A nanobody against a single-stranded DNA-binding protein from Pricia

An arginine stands on a β-strand of this target, with glutamates and hydrophobic side chains nearby. It offers a binder a positive charge, hydrogen-bond donors and a long stem to lie against. The protein is a single-stranded DNA-binding protein from Pricia, possibly just one domain of it, and the binder is a 113-residue nanobody.

Target sequence: MNAIKNRVQLIGNLGQDPEIVTLESGSKLARFSLATSDYYKNVKGEKVEDTQWHNIVAWGKTAEIVESYLTKGKQVAVEGKLIHRSYENTEGEKKYTTEIRCNELLMLGK

Starting nanobody: EVQLVESGGGVVQPGGSLRLSCVASRITVSDQAMAWYRQTPGNQRDWLATIFRDGATYYADSVKGRFTVSRDNAKNTVYLQMNSLRPEDTALYYCRDGKYDYWGQGTLVTVSS

A model of the two together, with the target as the first chain:
């Protein structure tokens, strides 16, 4: 794999418990949101928190780890690839999303 | 008790289309992942498609581009639109919820020439 062509690393906290779907033979598909927070000063000099939400998707063994160990609020490091996709929402509108397909996951803290 | 009721199966020629419905009661289809599976005799159920709580959709490679999962929250219903049907798509089709793991009874799709 060409490590720098498409690589994302994030450290953040889960916003909700992961959603898990069981595939054949017990294999898993998992999806969760990850919050990353940063602090900066605005144009008035006030300290503000900037929180970004990232959609994380995991397949197979990585998804099993997500199912077994990750819950709302857990801090994790994620390494993976950016994926840009489209889908239709419940109202028939075409939506575009960026998600990270998780390759590696490291639980941080308690 | 949660119930999932599939319908819309039938006999169709190759290249045809069908839309399956999964009507839920006592759960809300938009509160958790909902998924479609199919089963041929003597085999395990194969995962086909999932729609997650936020509306994101995922498909098995065998159906990507031909099948589309969607839902109608007002009718508490999940759909599977099946296009370009092939004889190997002949199966009993099930929906499943991703939180409580209830299954429907299935609806039969037969693709024959």
């Amino acid at each position: 794999m060409n490590a720098i062509k498409n690589r994302v690393q994030l450290i953040g906290n889960l916003g909700q418990d992961p959603e898990i779907v069981t595939l054949e033979s017990g294999s898993k598909l998992a999806r969760f949101s990850l919050a990353t927070s940063d602090y900066y000063k605005n144009v008035k000099g006030e300290k503000v928190e900037d929180t970004q939400w990232h959609n994380i998707v995991a397949w197979g063994k990585t998804a099993e780890i997500v199912e077994s160990y990750l819950t709302k609020g857990k801090q994790v490091a994620v390494e993976g690839k950016l994926i840009h996709r489209s889908y239709e929402n419940t109202e028939g509108e075409k939506k575009y999303t960026t998600e990270i397909r998780c390759n590696e996951l490291l639980m941080l803290g308690k | 008790e949660v119930q999932l009721v599939e319908s819309g199966g039938g006999v169709v020629q190759p290249g045809g289309s069908l839309r399956l419905s999964c009507v839920a009661s006592r759960i809300t289809v938009s509160d958790q992942a909902m998924a479609w599976y199919r089963q041929t005799p003597g085999n395990q159920r194969d995962w086909l498609a999932t729609i997650f709580r936020d509306g994101a959709t995922y498909y098995a490679d065998s159906v990507k581009g031909r099948f589309t999962v969607s839902r109608d929250n007002a009718k508490n219903t999940v759909y599977l639109q099946m296009n370009s049907l092939r004889p190997e798509d002949t199966a009993l089709y099930y929906c499943r919820d991703g939180k409580y793991d209830y299954w429907g009874q299935g609806t039969l799709v037969t693709v024959s020439s």

Numbering runs sequentially along each chain, not by an antibody scheme. Every structure here, and every verdict on whether binding rises, falls or holds, comes from computation rather than experiment.

The arginine is the target's Arg31. In the starting model, the nanobody's CDR2 surrounds it with Phe52, Asp54 and Tyr58, while framework residues Tyr37 and Trp47 reach the target's Thr22 and Leu23, respectively. Each round modifies the current lead, the best design so far, and is compared with it.

Round 1. A33R in CDR1 and A56V in CDR2 are together predicted to leave binding about the same. Both alanines only graze the target. The new Arg33 lies against the target's Ile20 and Val21 and hydrogen-bonds with Glu19 and the Ile20 backbone. Val56 rests on the target's Arg31, Tyr87 and Thr97, while the binder's Tyr58 loses its hydrogen bond to Arg31. A busier interface is not necessarily a better one, and the starting design remains the lead.

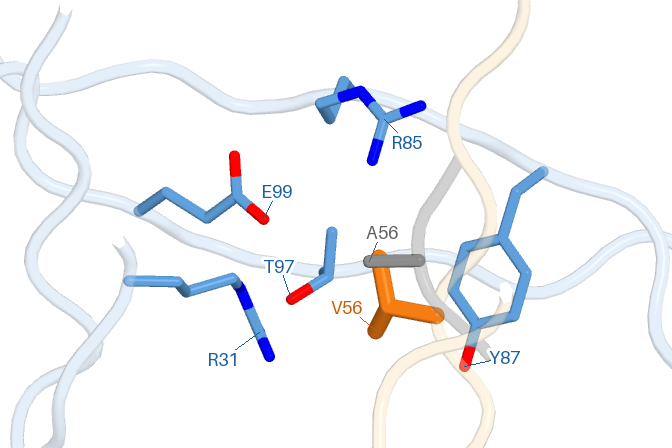
A56V near the target's Arg31, Tyr87 and Thr97, with the old side chain in gray, the new one in orange and target residues in blue. Here and below, any dashes link polar atoms that lie close in one sampled model; the description keeps to bonds found in a majority of the models.

Round 2. F52I, in CDR2, is predicted to weaken binding greatly. The binder's Phe52 covers the target's Val21 and Leu29 and the stems of Glu19 and Arg31. With isoleucine, the complex cannot be modelled with confidence. Isoleucine is also hydrophobic, but it is shorter and branched, so the broad, flat ring probably matters. Phe52 stays.

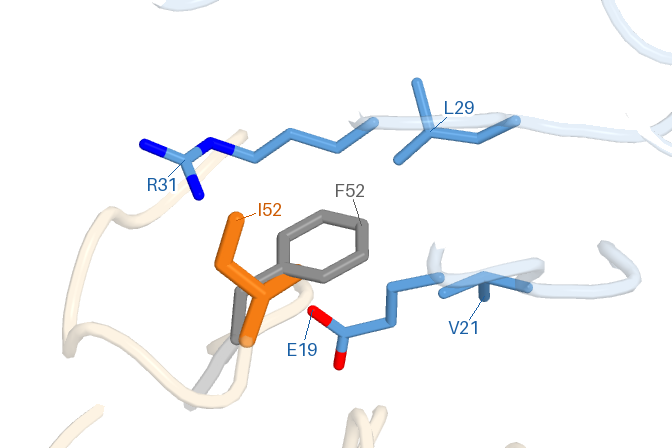
F52I with the target's Glu19, Val21, Leu29 and Arg31.

Round 3. The CDR2 substitution D54W is predicted to destabilize the complex severely. Asp54 forms a salt bridge with the target's Arg31, and the tryptophan variant has no reliable binding mode. Removing the complementary charge is a likely cause, although the added bulk could also contribute. The lead keeps its aspartate.

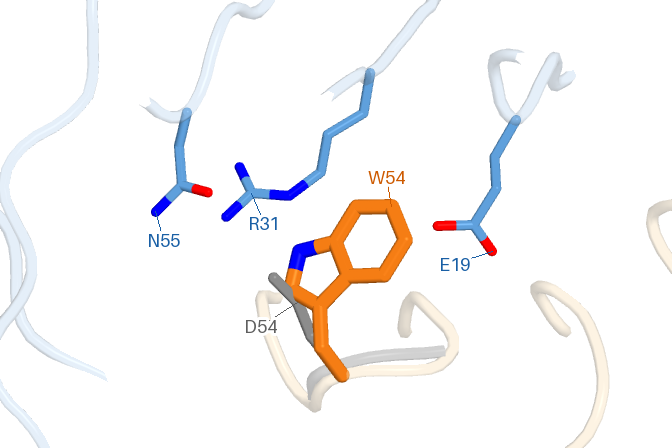
D54W overlaid on the earlier pose, with the target's Glu19, Arg31 and Asn55.

Round 4. For Y58A, also in CDR2, the prediction is much weaker binding. Tyr58 lies against the target's Leu29, Val57, Trp59 and Arg85 and hydrogen-bonds to Arg31 and Glu99, so it serves both the nonpolar and polar parts of this patch. A methyl group presumably does neither job, and no trustworthy pose emerges. Alanine is not adopted.

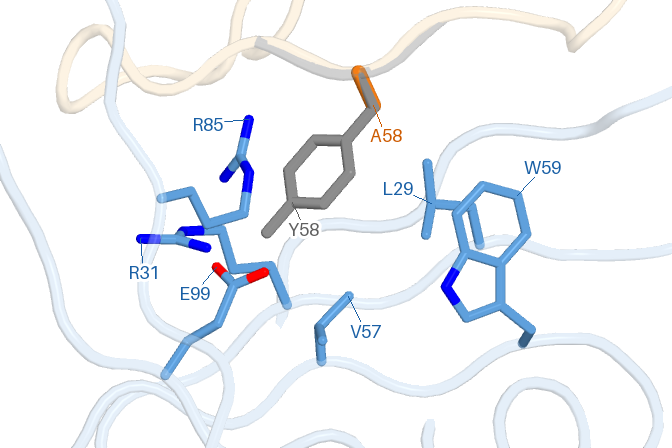
Y58A overlaid on the earlier pose, with the target's Leu29, Arg31, Trp59 and Glu99.

Round 5. A56V on its own is predicted to stabilize the complex. Alanine scarcely reaches the target here, whereas valine fits against Arg31, Tyr87 and Thr97, apparently filling spare room. Elsewhere the binder's Trp47 gains contact with the target's Val21, and its Arg53 with Gln16, although Tyr58 again gives up its hydrogen bond to Arg31. Comparison with round 1 suggests that A33R offsets the benefit, for reasons its contacts do not reveal. The Val56 design becomes the current lead.

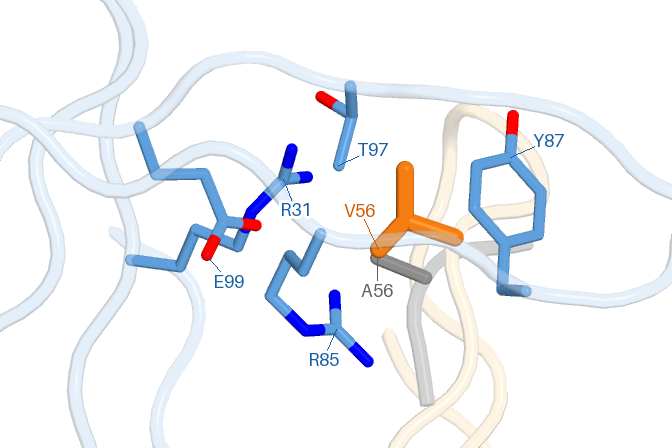
A56V with the target's Arg31, Arg85, Tyr87 and Thr97.

Round 6. Combining F52K and T57Y in CDR2 is predicted to weaken binding sharply. Lysine replaces the ring beside the target's Arg31 with a like charge. Tyrosine adds bulk at a position whose backbone hydrogen-bonds to the target's Arg85. The variant cannot be placed confidently, and this round alone cannot divide the blame. Neither substitution is kept.

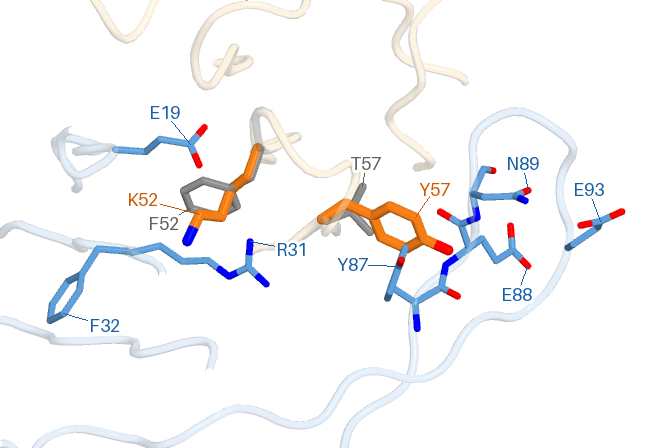
F52K and T57Y overlaid on the earlier pose, with the target's Glu19, Arg31, Tyr87 and Glu88.

Round 7. Y58N is predicted to destabilize the complex, though less drastically than Y58A. Asparagine still touches the target's Leu29, but the tyrosine's contacts with Trp59 and Arg85 and its hydrogen bond to Glu99 are gone. A new contact between the binder's Asp46 and the target's Glu24 does not make up the loss. Polarity without the ring's reach seems insufficient, so Tyr58 remains.

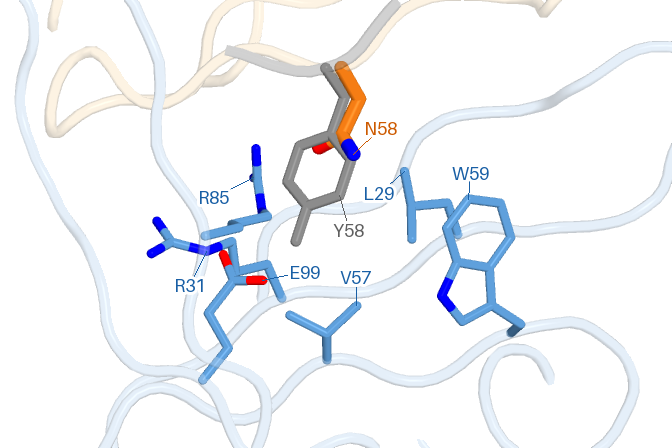
Y58N with the target's Leu29, Trp59, Arg85 and Glu99.

Round 8. With T57V, predicted binding is essentially unchanged. The hydrogen bond to the target's Arg85 survives, as expected for one made by the binder's backbone, and the similarly shaped valine also meets the target's Tyr87. The binder's Tyr59, Thr68 and Ser70 pick up contacts with the target's Glu88, Asn89 and Thr90, respectively, without evident benefit. The threonine hydroxyl appears dispensable, but the lead is not replaced.

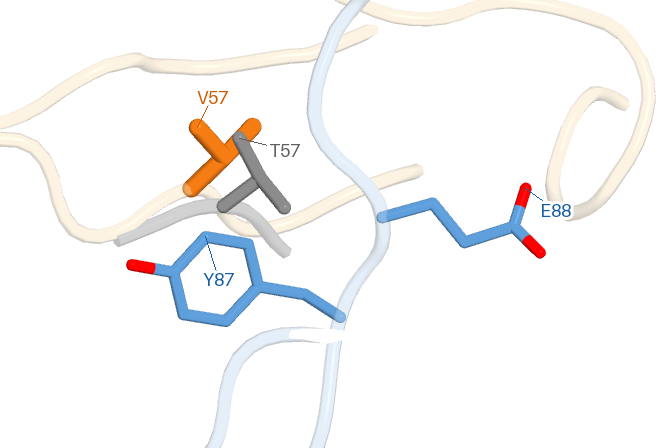
T57V with the target's Tyr87 and Glu88.

Round 9. V56P is predicted to preserve binding at about the same level. Proline keeps valine's contacts with the target's Arg31 and Tyr87 but not Thr97. The binder's Tyr58 regains its hydrogen bond to Arg31, while the Trp47 and Arg53 contacts gained in round 5 disappear, and the binder's Asp54 comes close to the like-charged target Glu19. These shifts may roughly cancel. Either compact side chain seems to fit, and valine is retained.

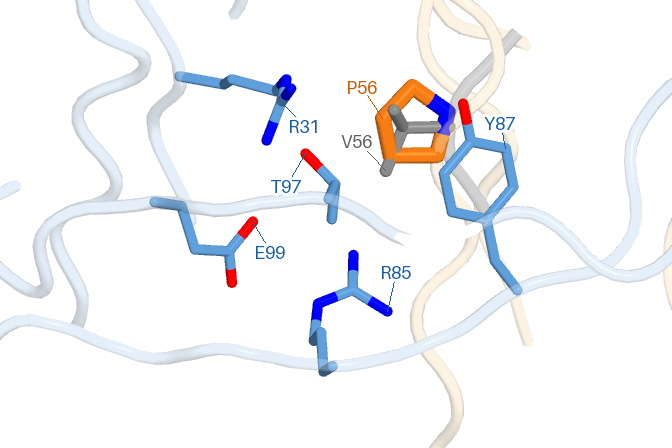
V56P with the target's Arg31, Tyr87 and Thr97.

Round 10. G98M and K99R, both in CDR3, are together predicted to strengthen binding. Gly98 only brushes the target's Ile20, whereas methionine extends a flexible, nonpolar side chain onto Val21. Neither lysine nor arginine at binder position 99 makes a consistent target contact. The methionine is therefore the more plausible source of the gain, but neither substitution is tested alone. Both enter the current lead.

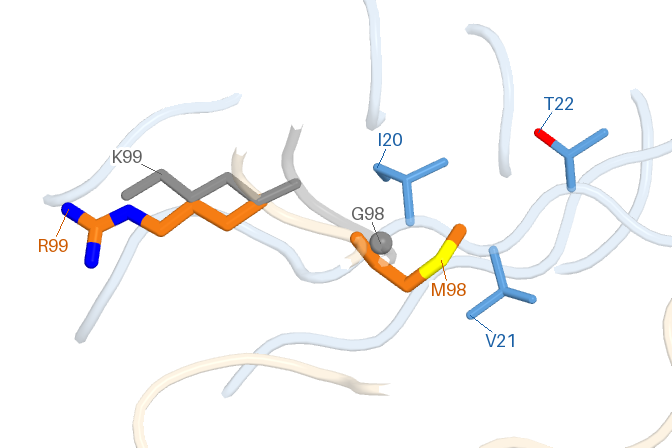
G98M and K99R with the target's Ile20, Val21 and Thr22.

Round 11. Pairing Q32R in CDR1 with Y58H in CDR2 is predicted to destabilize the complex heavily. Gln32 has little contact beyond a glancing one with the target's Glu19, while Tyr58 spans Leu29, Trp59, Arg85 and Glu99. No dependable pose is found for the variant. A shorter side chain at binder position 58 is a reasonable suspect given rounds 4 and 7, but the arginine may share responsibility. The pair is dropped.

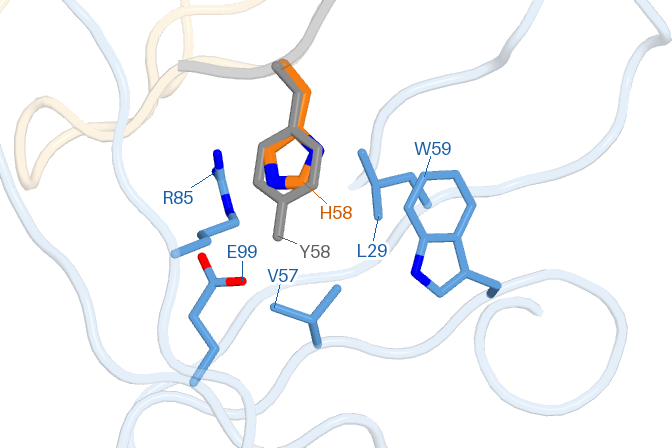
Y58H with the target's Leu29, Trp59, Arg85 and Glu99.

Round 12. Much weaker binding is predicted for T50I together with V56W, both in CDR2. Thr50 sits against the target's Val21, and Val56 against Arg31, Tyr87 and Thr97. Both replacements are larger, and the variant has no well-defined placement. Crowding is plausible, especially from tryptophan in a space that suits valine and proline, though the individual effects are unknown. The lead stands.

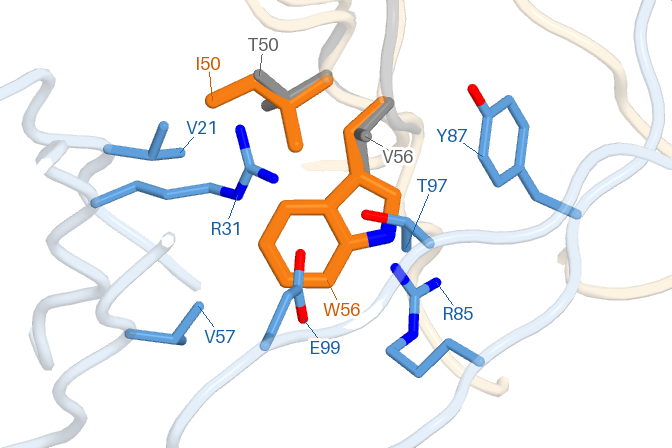
V56W and T50I overlaid on the earlier pose, with the target's Val21, Arg31, Tyr87 and Thr97.

Round 13. R53K, in CDR2, is predicted to weaken binding substantially. In the current lead, Arg53 lies along the target's Gln16 and Glu19, hydrogen-bonds to Gln16 and the Asp17 backbone, and forms a salt bridge with Glu19. Lysine keeps the Gln16 hydrogen bond and the one from its own backbone to Glu19, but loses the rest. Since the charge is the same, the likely difference is arginine's broad guanidinium group, which can engage several partners at once. Arginine stays.

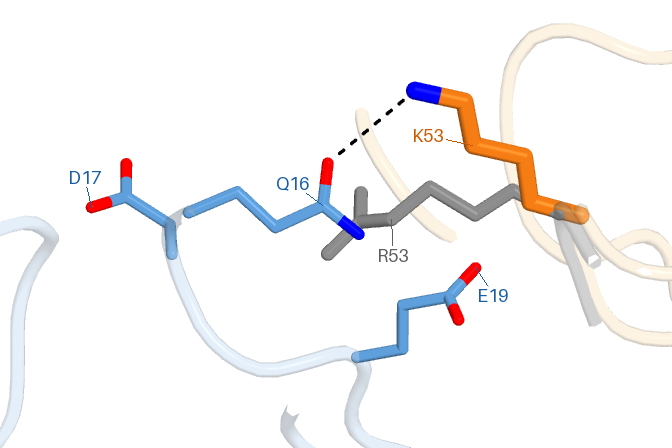
R53K with the target's Gln16, Asp17 and Glu19.

Round 14. F52K alone is predicted to destabilize the complex severely. As in round 6, no credible pose replaces the one in which the phenyl ring covers the target's Val21 and Leu29, so this substitution could account for that result without T57Y. Lysine might have paired with the target's Glu19, but the flat nonpolar face appears to matter more. It is not carried forward.

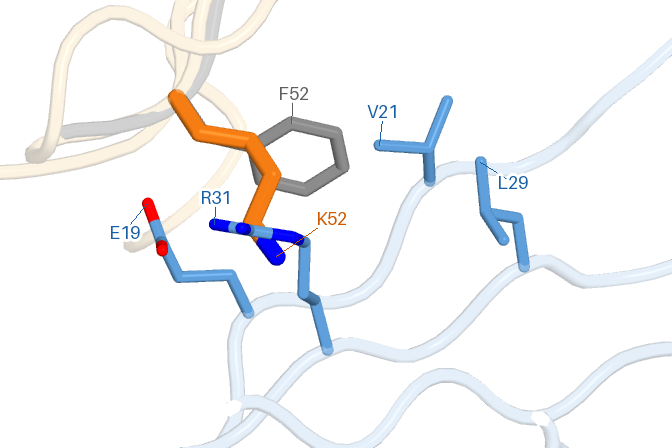
F52K overlaid on the earlier pose, with the target's Glu19, Val21, Leu29 and Arg31.

Round 15. F52Y is predicted to weaken binding greatly. Tyrosine preserves the ring that sits among the target's Glu19, Val21, Leu29 and Arg31, yet the model no longer settles on a convincing complex. Aromaticity is evidently not enough, and the added hydroxyl may lack room or a hydrogen-bond partner. Together with isoleucine and lysine, this suggests a close fit to phenylalanine's shape and nonpolar character. Phe52 is retained.

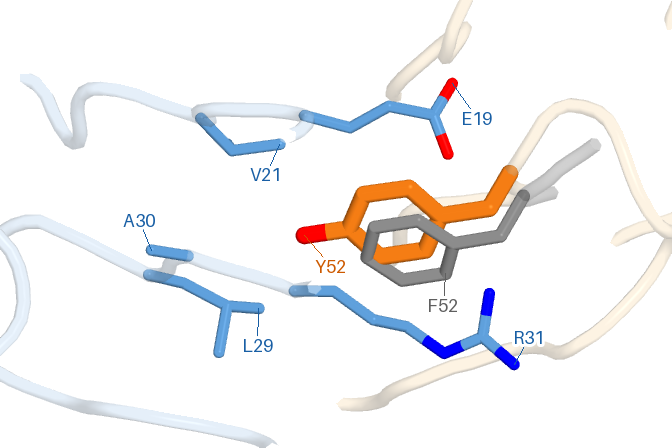
F52Y with the target's Glu19, Val21, Leu29, Ala30 and Arg31.

Round 16. The CDR1 substitution Q32Y is predicted to stabilize the complex. Where glutamine hardly meets the target's Glu19, tyrosine lies against Pro18 and Glu19 and hydrogen-bonds to the backbone of Pro18 and Ile20. The binder's Trp47 loses contact with the target's Val21, but the mix of packing and backbone recognition apparently outweighs this. Tyr32 joins the lead.

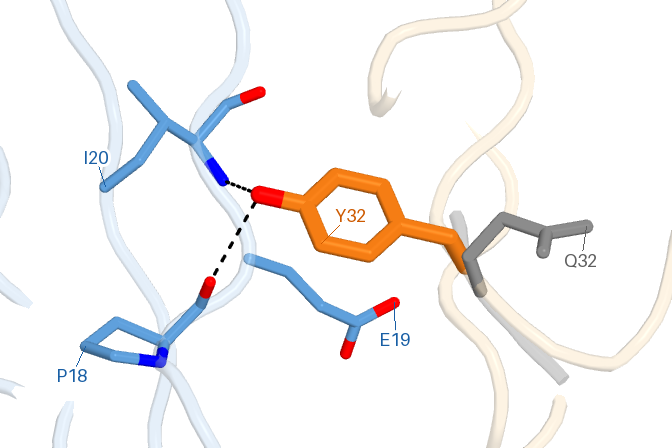
Q32Y with the target's Pro18, Glu19 and Ile20.

The best design overall carries Q32Y, A56V, G98M and K99R. Its interface is modelled with confidence, and it is predicted to bind far more strongly than the starting nanobody.

Final nanobody: EVQLVESGGGVVQPGGSLRLSCVASRITVSDYAMAWYRQTPGNQRDWLATIFRDGVTYYADSVKGRFTVSRDNAKNTVYLQMNSLRPEDTALYYCRDMRYDYWGQGTLVTVSS

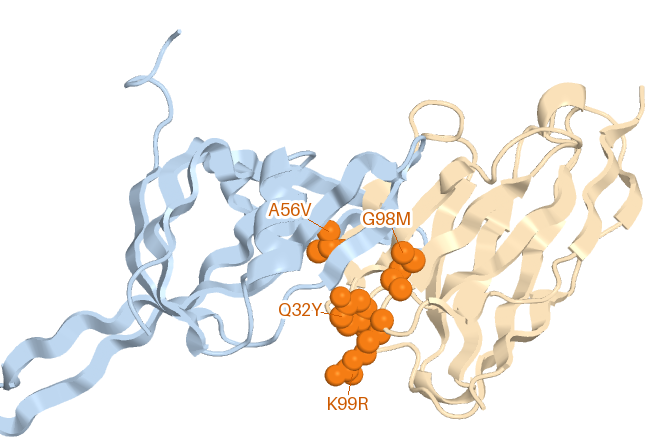
The final complex, with the target in pale blue, the binder in pale orange and side chains that differ from the start as orange spheres.

For this target, the predictions favor an interface built around CDR2. Binder position 52 calls for phenylalanine over the target's Val21 and Leu29, and position 53 for arginine beside Gln16, Asp17 and Glu19. Position 54 favors aspartate opposite the target's Arg31, and position 58 a tyrosine reaching from Leu29 and Trp59 to Glu99.

Predicted gains come where the starting binder makes little contact: a compact nonpolar residue at 56, tyrosine at 32 against the target's strand edge, and probably methionine at 98, tested only alongside Arg99. Binder position 57 accepts threonine or valine, since its hydrogen bond uses the backbone. The models argue against shortening Tyr58, putting tryptophan at 54 and enlarging positions 50 and 56 together. They also disfavor even the conservative-looking F52Y and R53K.